# Substitutions in an antibody Fv modelled against a Legionella londiniensis metal-binding protein

Target, the Legionella londiniensis metal-binding protein (possibly one domain of it): MKICLKTQALSRETVNVTADIMERMPVHVCAPCRLSCSFEVHKQDSYYLLFMDTKGTLSITCQRCAHPFEYEYHHKTELAVCDSDSTAERLMEQFDCMVIENTQINLLDILTDDLHLFLPEKHEDIQHCHTEIREYLKA

Starting Fv, numbered sequentially along each chain: VH: QVKLQQSGAEFVKAGASVKLSCKTSGYDITSGAMHWVKQSPGQGLEWIGEIGPKFEVTNYNQKFKGKATLTVDKSSSTAYMHLNSLTSEDSAVYYCTSRIGLIESWGQGTTVTVSS VL: DIELTQSPLSLPVSLGDQASISCTSSQSLLGDFDYSELHWYLQKPGQSPKLLIYTISNRASGVPDRFSGSGSGTDFTLKISRVEAADLGIYFCSQISPSGITFGGGTKLEIK

Modelled complex:
């Protein structure tokens, strides 16, 4: 799913898409992974800003108790998309940065990378893990 | 039907501030950017700036940085422009305008008159 | 910054005449990465501007076919094949880019 940054910044519109992530998923996330994403692109002097608001209900295999649970994923992404490393280095104190040679990005790659960075690997509260694991861990 | 309804005329003293409003109807204010435009007495048009729809990202004409501040209240579907430190050069008609797809809408304009 | 220069500033006509309005930009509006869209607006007395032509040559909804736009690079033209009373007012060219918007100085179309 390629996005032309210049075209999107020119339109100034919020775009709403549904994405099915099938490749490069974290091993603990059950397929299919369906996400809804709202995004906007804005031009700054020497770079573009990409704003994303992504949501989905995901099935995650807990890496502690091996049982699946549903996770309500909600993540906001703010990226500065630059054409040079020197511009990115100036902006890294304010934004996460991406360096590209042209004005096109792949939205699915960004969404997939966010899954690897921000999904939990296990139940956030051990009390929600399977009873056998909870009793074992008390000992 | 998309409609932009602007607030009424303002008569203010130099040095004061004013907050202009632009109420939208017939569409979700989070669907498109809102632009503000100044029309001077010589009928020249100047773009003041814009505010993005969902994420409210602002971008200003350099001439109006520090003069204008753009905000949106999504619950009332109203865009606002705050002008500070008014002078006689700020006396003008101010428009809000928005484009969604191929449909472009302009408010009716708000006249601001600044007295010394 | 992109500057737009309109010519003429005032264009007196008789009803039924052809009218031609020029808009010249300080730099090319066509490019692979930083292109701008050029638009034309009509502002009738006492009204807000209304979009007339978008992206050089496309008529906005409800705009009669006697209006046409053309041009490329830095030089753009709006033509009215037969002027009617409803066409009187001030015409503005405008460029919109990802970075912002610029307007021309306006051309007043008026009766001789």
């Amino acid at each position: 799913m390629k996005i032309c940054l210049k075209t999107q910044a020119l339109s100034r519109e919020t775009v709403n898409v549904t994405a099915d992530i099938m490749e490069r998923m974290p091993v603990h996330v059950c397929a299919p992974c369906r996400l809804s994403c709202s995004f906007e692109v804005h031009k700054q002097d020497s770079y573009y800003l990409l704003f994303m608001d992504t949501k989905g209900t995901l099935s995650i295999t807990c890496q502690r108790c091996a049982h699946p649970f549903e996770y309500e994923y909600h993540h906001k992404t703010e990226l500065a998309v630059c054409d040079s490393d020197s511009t990115a280095e100036r902006l890294m104190e304010q934004f996460d940065c991406m360096v590209i040679e042209n004005t096109q990005i792949n939205l699915l790659d960004i969404l997939t990378d966010d899954l690897h960075l921000f999904l939990p690997e296990k139940h956030e509260d051990i009390q929600h893990c399977h009873t056998e694991i909870r009793e074992y861990l008390k000992a | 039907q998309v409609k932009l309804q602007q607030s009424g005329a303002e008569f203010v003293k130099a040095g004061a501030s004013v907050k202009l409003s632009c109420k939208t109807s017939g569409y979700d204010i989070t669907s498109g950017a809102m632009h503000w435009v100044k029309q001077s007495p010589g009928q020249g048009l100047e773009w003041i700036g814009e505010i993005g729809p969902k994420f409210e990202v602002t971008n200003y004409n350099q001439k109006f940085k520090g003069k204008a501040t753009l905000t949106v209240d999504k619950s009332s579907s109203t865009a606002y422009m705050h002008l500070n430190s008014l002078t006689s050069e700020d006396s003008a008609v101010y428009y809000c305008t928005s484009r969604i797809g191929l449909i472009e809408s302009w408010g009716q304009g708000t006249t601001v008159t600044v007295s010394s | 910054d992109i500057e737009l220069t309109q010519s003429p500033l005032s264009l007196p006509v008789s009803l039924g005449d052809q009218a031609s309005i020029s808009c010249t930009s300080s730099q090319s509006l066509l490019g692979d990465f930083d292109y701008s869209e050029l638009h034309w607006y009509l502002q009738k007395p006492g009204q807000s501007p209304k979009l007339l032509i978008y992206t050089i040559s496309n008529r906005a909804s409800g705009v009669p076919d006697r209006f046409s736009g053309s041009g490329s690079g830095t030089d753009f033209t709006l033509k009215i094949s037969r002027v009617e009373a409803a066409d009187l007012g001030i015409y503005f060219c405008s460029q919109i880019s990802p970075s912002g918007i610029t307007f021309g100085g306006g051309t007043k179309l008026e009766i001789k």

All structures and binding outcomes below are computational predictions, and none was measured.

Step 1. Heavy-chain glutamate 50 was changed to glutamine, heavy-chain glycine 101 to arginine and light-chain proline 98 to valine. Glu50 had formed a salt bridge with target Arg12, Gly101 a backbone hydrogen bond with target Glu13, and Pro98 had rested against target Ala9, Leu10 and Lys43. The set was predicted to diminish binding sharply, and no reliable complex emerged. Removing the charge paired with Arg12 was a plausible cause, but the substitutions were not separated.

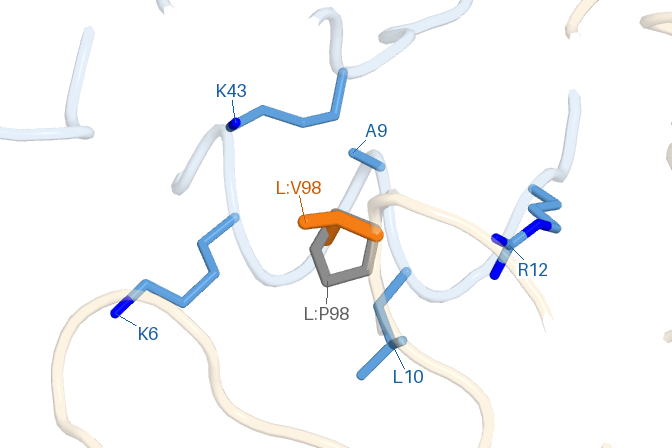
Light-chain proline 98 to valine near target Ala9, Leu10 and Lys43, with the old side chain gray, the new one orange and target residues blue. The close-ups each come from a single predicted structure, whose polar contacts are dashed; the text counts only contacts that most of the models share.

Step 2. Heavy-chain phenylalanine 55, in CDR-H2, was changed to arginine. Its ring had lain across target strand residues Ser38, Phe39, Glu40, Phe51, Met52 and Asp53. The calculation strongly disfavored the substitution and could not place the Fv with confidence. Despite the nearby acids, this patch appeared to need a flat, nonpolar ring more than a positive charge.

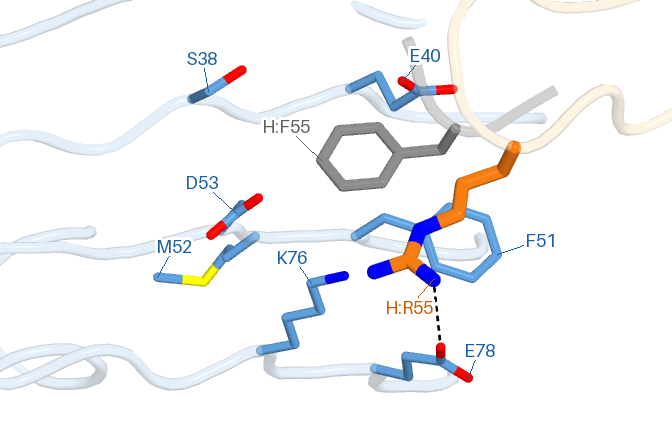
Heavy-chain phenylalanine 55 to arginine near target Glu40, Phe51 and Asp53.

Step 3. Heavy-chain glycine 52, which only grazed target Glu40 and His42, was changed to arginine. This was predicted to boost binding, and the variant became the working design. Arg52 lay against target Arg12, Glu40 and His42, forming a salt bridge with Glu40 and hydrogen bonds to His42 and the Val41 backbone. Heavy-chain Ser31 and Ala33 gained backbone hydrogen bonds to target Thr14 and Arg12, respectively, while heavy-chain Lys54 lost its contact with target Ser38 and its bond to Glu40. The long side chain probably filled space that glycine had left empty.

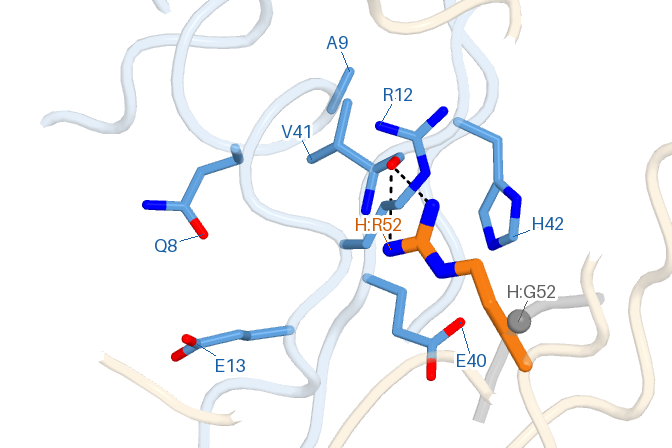
Heavy-chain glycine 52 to arginine among target Arg12, Glu40, Val41 and His42.

Step 4. Heavy-chain phenylalanine 55 was changed to leucine, light-chain phenylalanine 33 to leucine and light-chain serine 97 to threonine. Phe55 had covered the strand patch, Phe33 had brushed target Lys6 and Lys43, and Ser97 had made a backbone hydrogen bond with target Arg12. Predicted binding diminished greatly, leaving no dependable binding geometry. Leucine may have been a poor stand-in for the broad ring at 55, although the light-chain substitutions could have contributed.

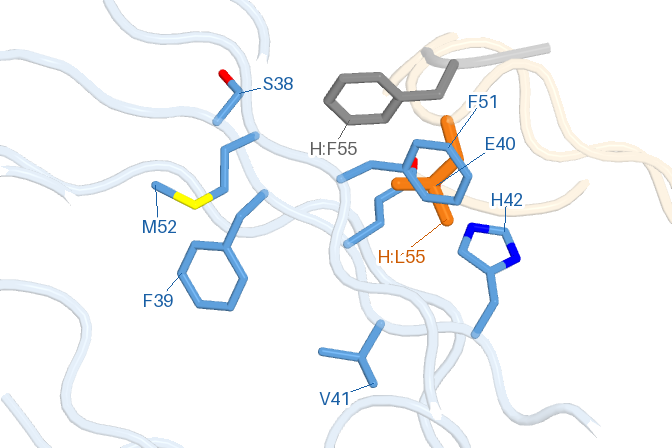
Heavy-chain phenylalanine 55 to leucine, overlaid on the earlier design's pose, near target Phe39, Glu40 and Phe51.

Step 5. Heavy-chain glycine 32 was changed to aspartate, heavy-chain histidine 35 to phenylalanine and light-chain glycine 100 to histidine. All bordered the target loop at Arg12, His35 closely and the glycines only marginally. The combination was heavily disfavored by the calculation. Phe35 still met Arg12 and the other new residues remained peripheral, but Arg12 lost its backbone bond to heavy-chain Ala33 and its packing with light-chain Ile96. The added bulk may have distorted the site holding this arginine.

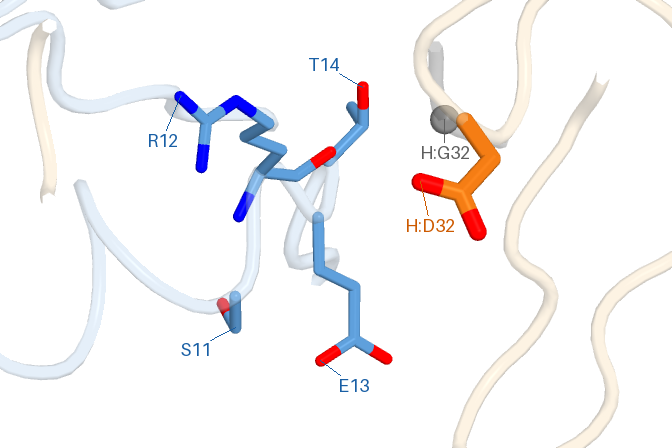
Heavy-chain glycine 32 to aspartate beside target Arg12, Glu13 and Thr14.

Step 6. Heavy-chain threonine 30 was changed to asparagine and light-chain proline 98 to glutamate. Thr30 had made a backbone hydrogen bond with target Thr14, while Pro98 had contacted target Ala9, Leu10 and Lys43 and made a backbone bond with Arg12. The pair was predicted to diminish binding markedly. With no trustworthy model of the complex, the loss could not be traced to either position.

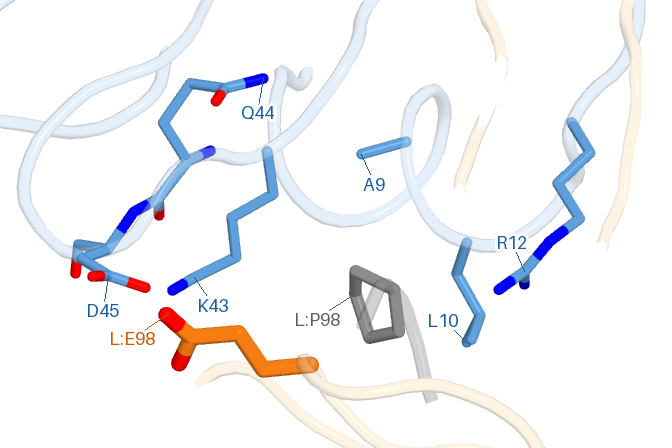
Light-chain proline 98 to glutamate, superimposed on the earlier design's pose, near target Ala9, Leu10 and Lys43.

Step 7. Heavy-chain glycine 32 was changed to histidine, heavy-chain phenylalanine 55 to glutamine and light-chain glycine 100 to glutamine. The glycines had skirted target Arg12, and Phe55 had covered the patch around target Phe51. The calculation strongly disfavored this variant, whose placement was uncertain. Losing the ring or crowding the glycine positions could each have been responsible.

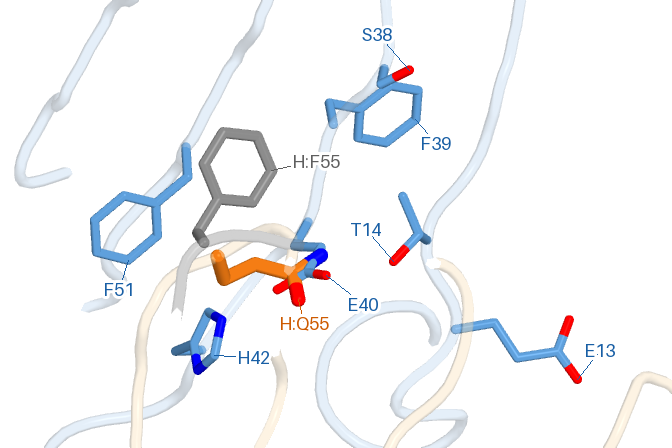
Heavy-chain phenylalanine 55 to glutamine, overlaid on the earlier design's pose, near target Phe39, Glu40 and Phe51.

Step 8. Light-chain tyrosine 35, which leaned on Leu10 of the target helix, was changed to arginine. Predicted binding was essentially unchanged, and the working design was retained. Arg35 made no persistent contact with the target, suggesting that the tyrosine's packing contributed little.

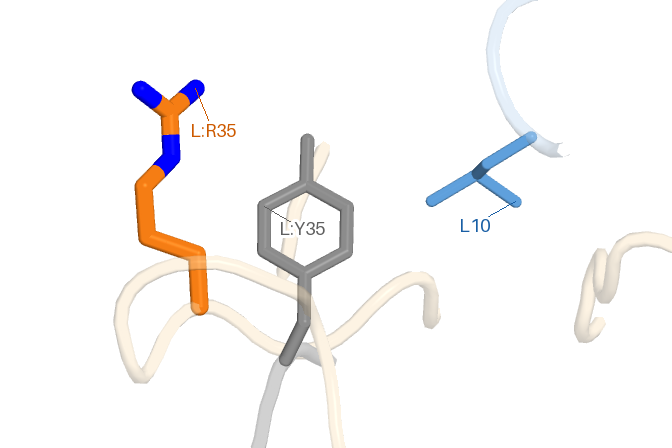
Light-chain tyrosine 35 to arginine near target Leu10.

Step 9. Light-chain phenylalanine 33 was changed to aspartate and light-chain serine 99 to threonine. Phe33 had made only glancing contact with target Lys6 and Lys43, as had Ser99 with target Arg12. The calculation favored the pair, and both entered the working design. Asp33 formed a salt bridge with Lys6, and Thr99 settled against Lys43. An acid plausibly suited these lysines better than a loosely placed ring, though either substitution could have supplied the gain.

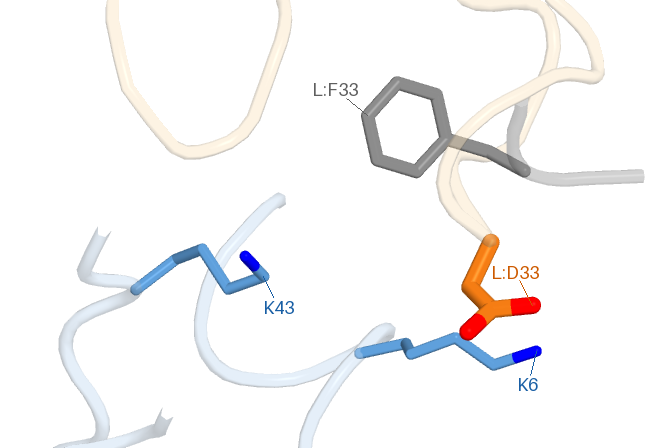
Light-chain phenylalanine 33 to aspartate near target Lys6 and Lys43.

Step 10. Light-chain glutamate 37, which lay against target Leu10, was changed to asparagine. The substitution was predicted to diminish binding and was not kept. Asn37 scarcely reached Leu10, and the salt bridge from light-chain Asp33 to target Lys6 disappeared. The longer, charged glutamate may have helped seat CDR-L1 against the helix.

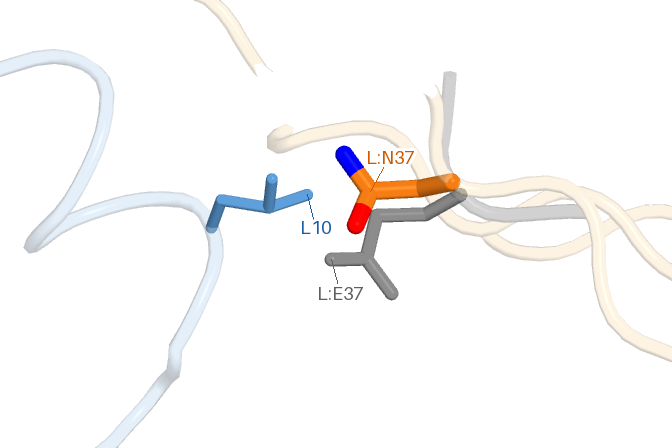
Light-chain glutamate 37 to asparagine beside target Leu10.

Step 11. Heavy-chain glycine 32 was changed to tyrosine, light-chain tyrosine 35 to isoleucine and light-chain proline 98 to glutamate. Gly32 had bordered target Arg12 to Thr14, Tyr35 had touched target Leu10, and Pro98 had met target Ala9, Leu10, Arg12 and Lys43. The calculation neither favored nor disfavored the set, so the working design stood. Tyr32 reached Glu13, Ile35 kept the Leu10 contact, and Glu98 contacted target Lys6, Ala9, Lys43 and Tyr48, hydrogen-bonding to the last. Losses may have offset these gains: heavy-chain Phe55 left target Phe39, heavy-chain Gly101 lost its bond to Glu13, and the light-chain Asp33 salt bridge broke.

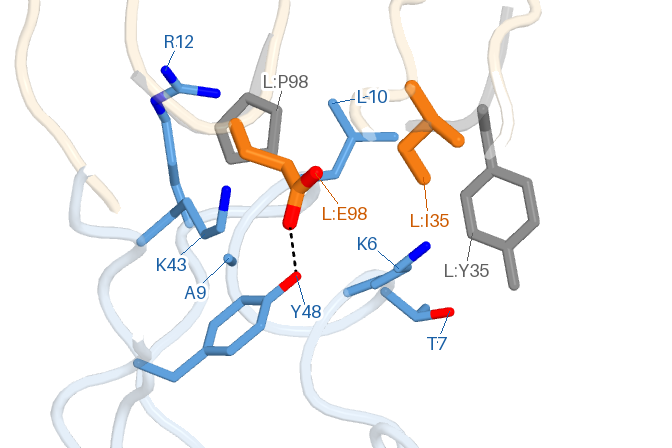
Light-chain proline 98 to glutamate and tyrosine 35 to isoleucine near target Lys6, Leu10, Lys43 and Tyr48.

Step 12. Heavy-chain serine 31 was changed to tyrosine, heavy-chain phenylalanine 55 to leucine and light-chain proline 98 to asparagine. Ser31 had shared a backbone hydrogen bond with target Thr14, Phe55 had covered the strand patch, and Pro98 had sat between the target helix and Lys43. Binding was predicted to diminish steeply, and no credible complex was obtained. Leu55, shared with step 4, was a likely contributor but was never tested alone.

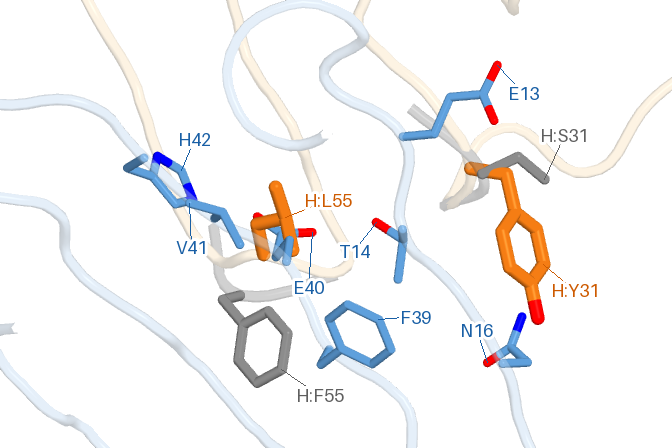
Heavy-chain phenylalanine 55 to leucine and serine 31 to tyrosine, overlaid on the earlier design's pose, near target Thr14, Phe39 and Glu40.

Step 13. Heavy-chain phenylalanine 55 was changed to tyrosine and light-chain tyrosine 35 to arginine. The old residues had contacted the target's strand patch and Leu10, respectively. The pair was strongly disfavored by the calculation. Tyr55 kept target Glu40 and Phe51 but lost Phe39, Met52 and Asp53, and Arg35 again found no stable partner. Heavy-chain Lys54 shifted from target Thr14 and Asp53 toward Ser38 and Glu40, and heavy-chain Arg52 lost its packing with Glu40. Because Arg35 had been neutral in step 8, Tyr55 was the likelier cause, perhaps because the patch could not accommodate its hydroxyl.

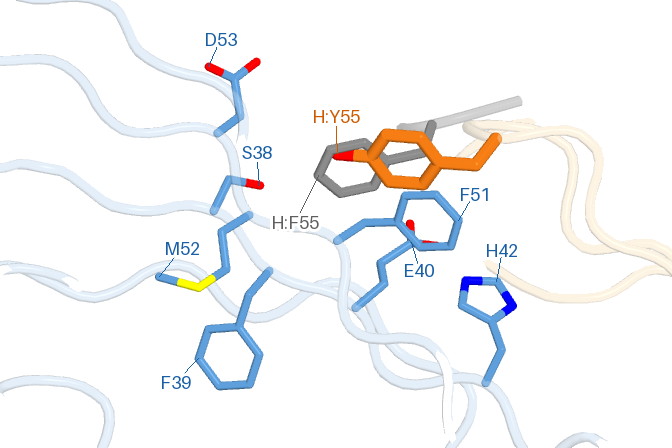
Heavy-chain phenylalanine 55 to tyrosine near target Phe39, Glu40, Phe51, Met52 and Asp53.

Step 14. Heavy-chain lysine 54 was changed to tyrosine, light-chain isoleucine 96 to threonine and light-chain proline 98 to glutamate. Lys54 had touched target Thr14 and formed a salt bridge with Asp53, Ile96 had grazed target Leu10 and Arg12, and Pro98 had contacted those two plus Ala9 and Lys43. The set was predicted to boost binding and was carried forward. Tyr54 lay against Thr14, Ser38 and Asp53, hydrogen-bonding to the aspartate, while Thr96 stayed marginal and Glu98 repeated its step 11 contacts. Heavy-chain Phe55 regained target Ser38, although heavy-chain Arg52 lost its salt bridge with target Glu40. Broader packing at 54 and an acid near the target lysines may both have helped, but neither was isolated.

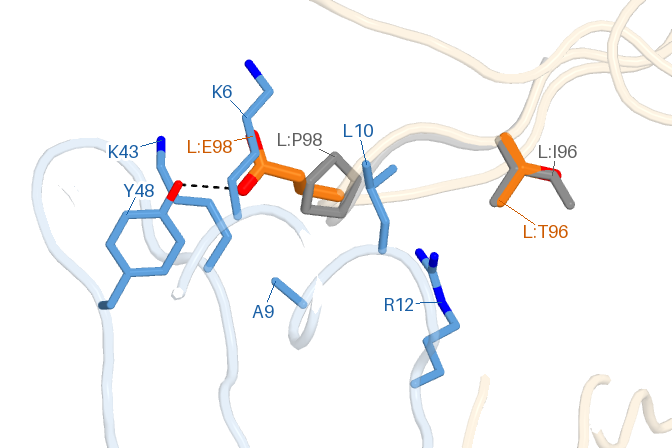
Light-chain proline 98 to glutamate and isoleucine 96 to threonine near target Lys6, Leu10, Arg12, Lys43 and Tyr48.

Step 15. Heavy-chain arginine 99, which had no lasting target contact, was changed to lysine, and light-chain tyrosine 35, next to target Leu10, to isoleucine. The calculation showed no appreciable change, and neither was adopted. Lys99 made no lasting contact either, and Ile35 only brushed target Lys6. Heavy-chain Phe55 lost target Ser38 and light-chain Asp32 lost its backbone bond to Lys6, apparently at little cost.

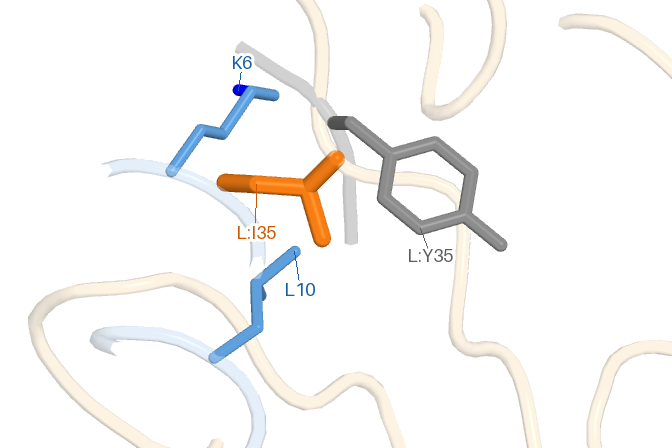
Light-chain tyrosine 35 to isoleucine near target Lys6 and Leu10.

Step 16. Heavy-chain arginine 52 was changed to glycine, heavy-chain tyrosine 54 to histidine and light-chain glutamate 98 to alanine. Arg52 had contacted target Glu40, Val41, His42 and the like-charged Arg12, while Tyr54 and Glu98 had hydrogen-bonded to target Asp53 and Tyr48, respectively. The calculation disfavored the set by a wide margin. Gly52 merely grazed Glu40, and His54 kept the bond to Asp53 but no longer packed against it. Ala98 lost target Lys6 and Tyr48 while gaining a backbone bond with Arg12. Reversing step 3 probably explained part of the loss.

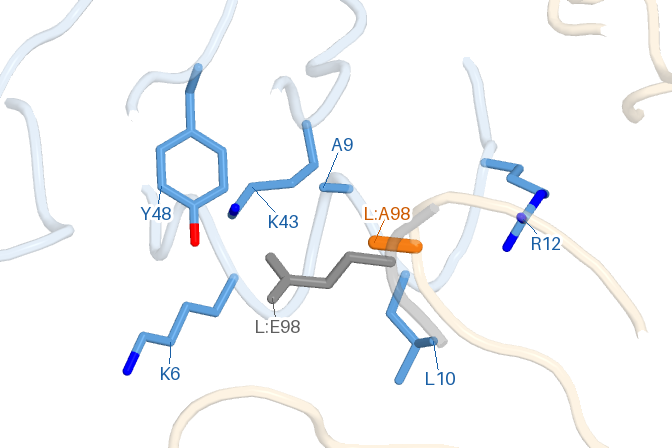
Light-chain glutamate 98 to alanine near target Lys6, Ala9, Lys43 and Tyr48.

The best design was that of step 14, carrying heavy-chain Arg52 and Tyr54 and light-chain Asp33, Thr96, Glu98 and Thr99. Its interface was modelled with confidence, and it was predicted to bind far better than the starting Fv.

Final design: VH: QVKLQQSGAEFVKAGASVKLSCKTSGYDITSGAMHWVKQSPGQGLEWIGEIRPYFEVTNYNQKFKGKATLTVDKSSSTAYMHLNSLTSEDSAVYYCTSRIGLIESWGQGTTVTVSS VL: DIELTQSPLSLPVSLGDQASISCTSSQSLLGDDDYSELHWYLQKPGQSPKLLIYTISNRASGVPDRFSGSGSGTDFTLKISRVEAADLGIYFCSQTSETGITFGGGTKLEIK

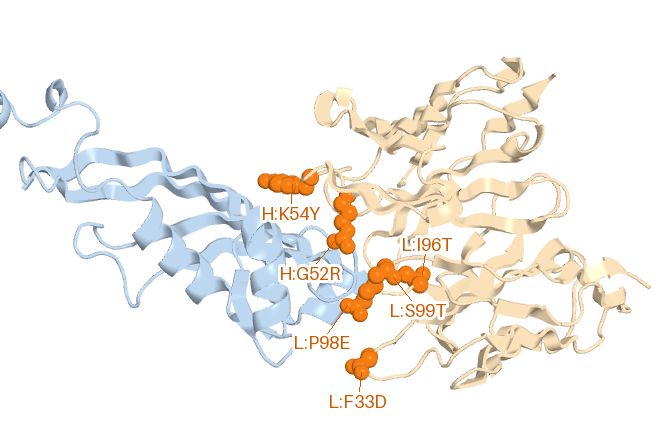
The final complex, with the target pale blue, the binder pale orange and side chains that differ from the start shown as orange spheres.

On the target's strands, the predictions favored phenylalanine at heavy-chain 55, as every variant replacing it fared far worse, even with tyrosine. They also favored arginine over glycine at heavy-chain 52, the only substitution to give a gain alone. Its reach to target Glu40, Val41 and His42 seemed to matter more than its salt bridge, which the final model lacked. Tyrosine at heavy-chain 54, a ring able to hydrogen-bond to target Asp53, belonged to a favored set.

At the target loop, the favored designs held Arg12 with heavy-chain Ala33, His35 and the acidic Glu50, supported by backbone hydrogen bonds to Arg12, Glu13 and Thr14. Combinations that removed this acid or enlarged light-chain Gly100 were disfavored.

Around the target helix and Lys43, the predictions favored keeping light-chain Glu37 and accepted acids at light-chain 33 and 98 and threonine at 99. The evidence for these last three came only from combinations, and the Asp33 salt bridge did not persist. Light-chain 35 tolerated arginine or isoleucine, with no predicted gain.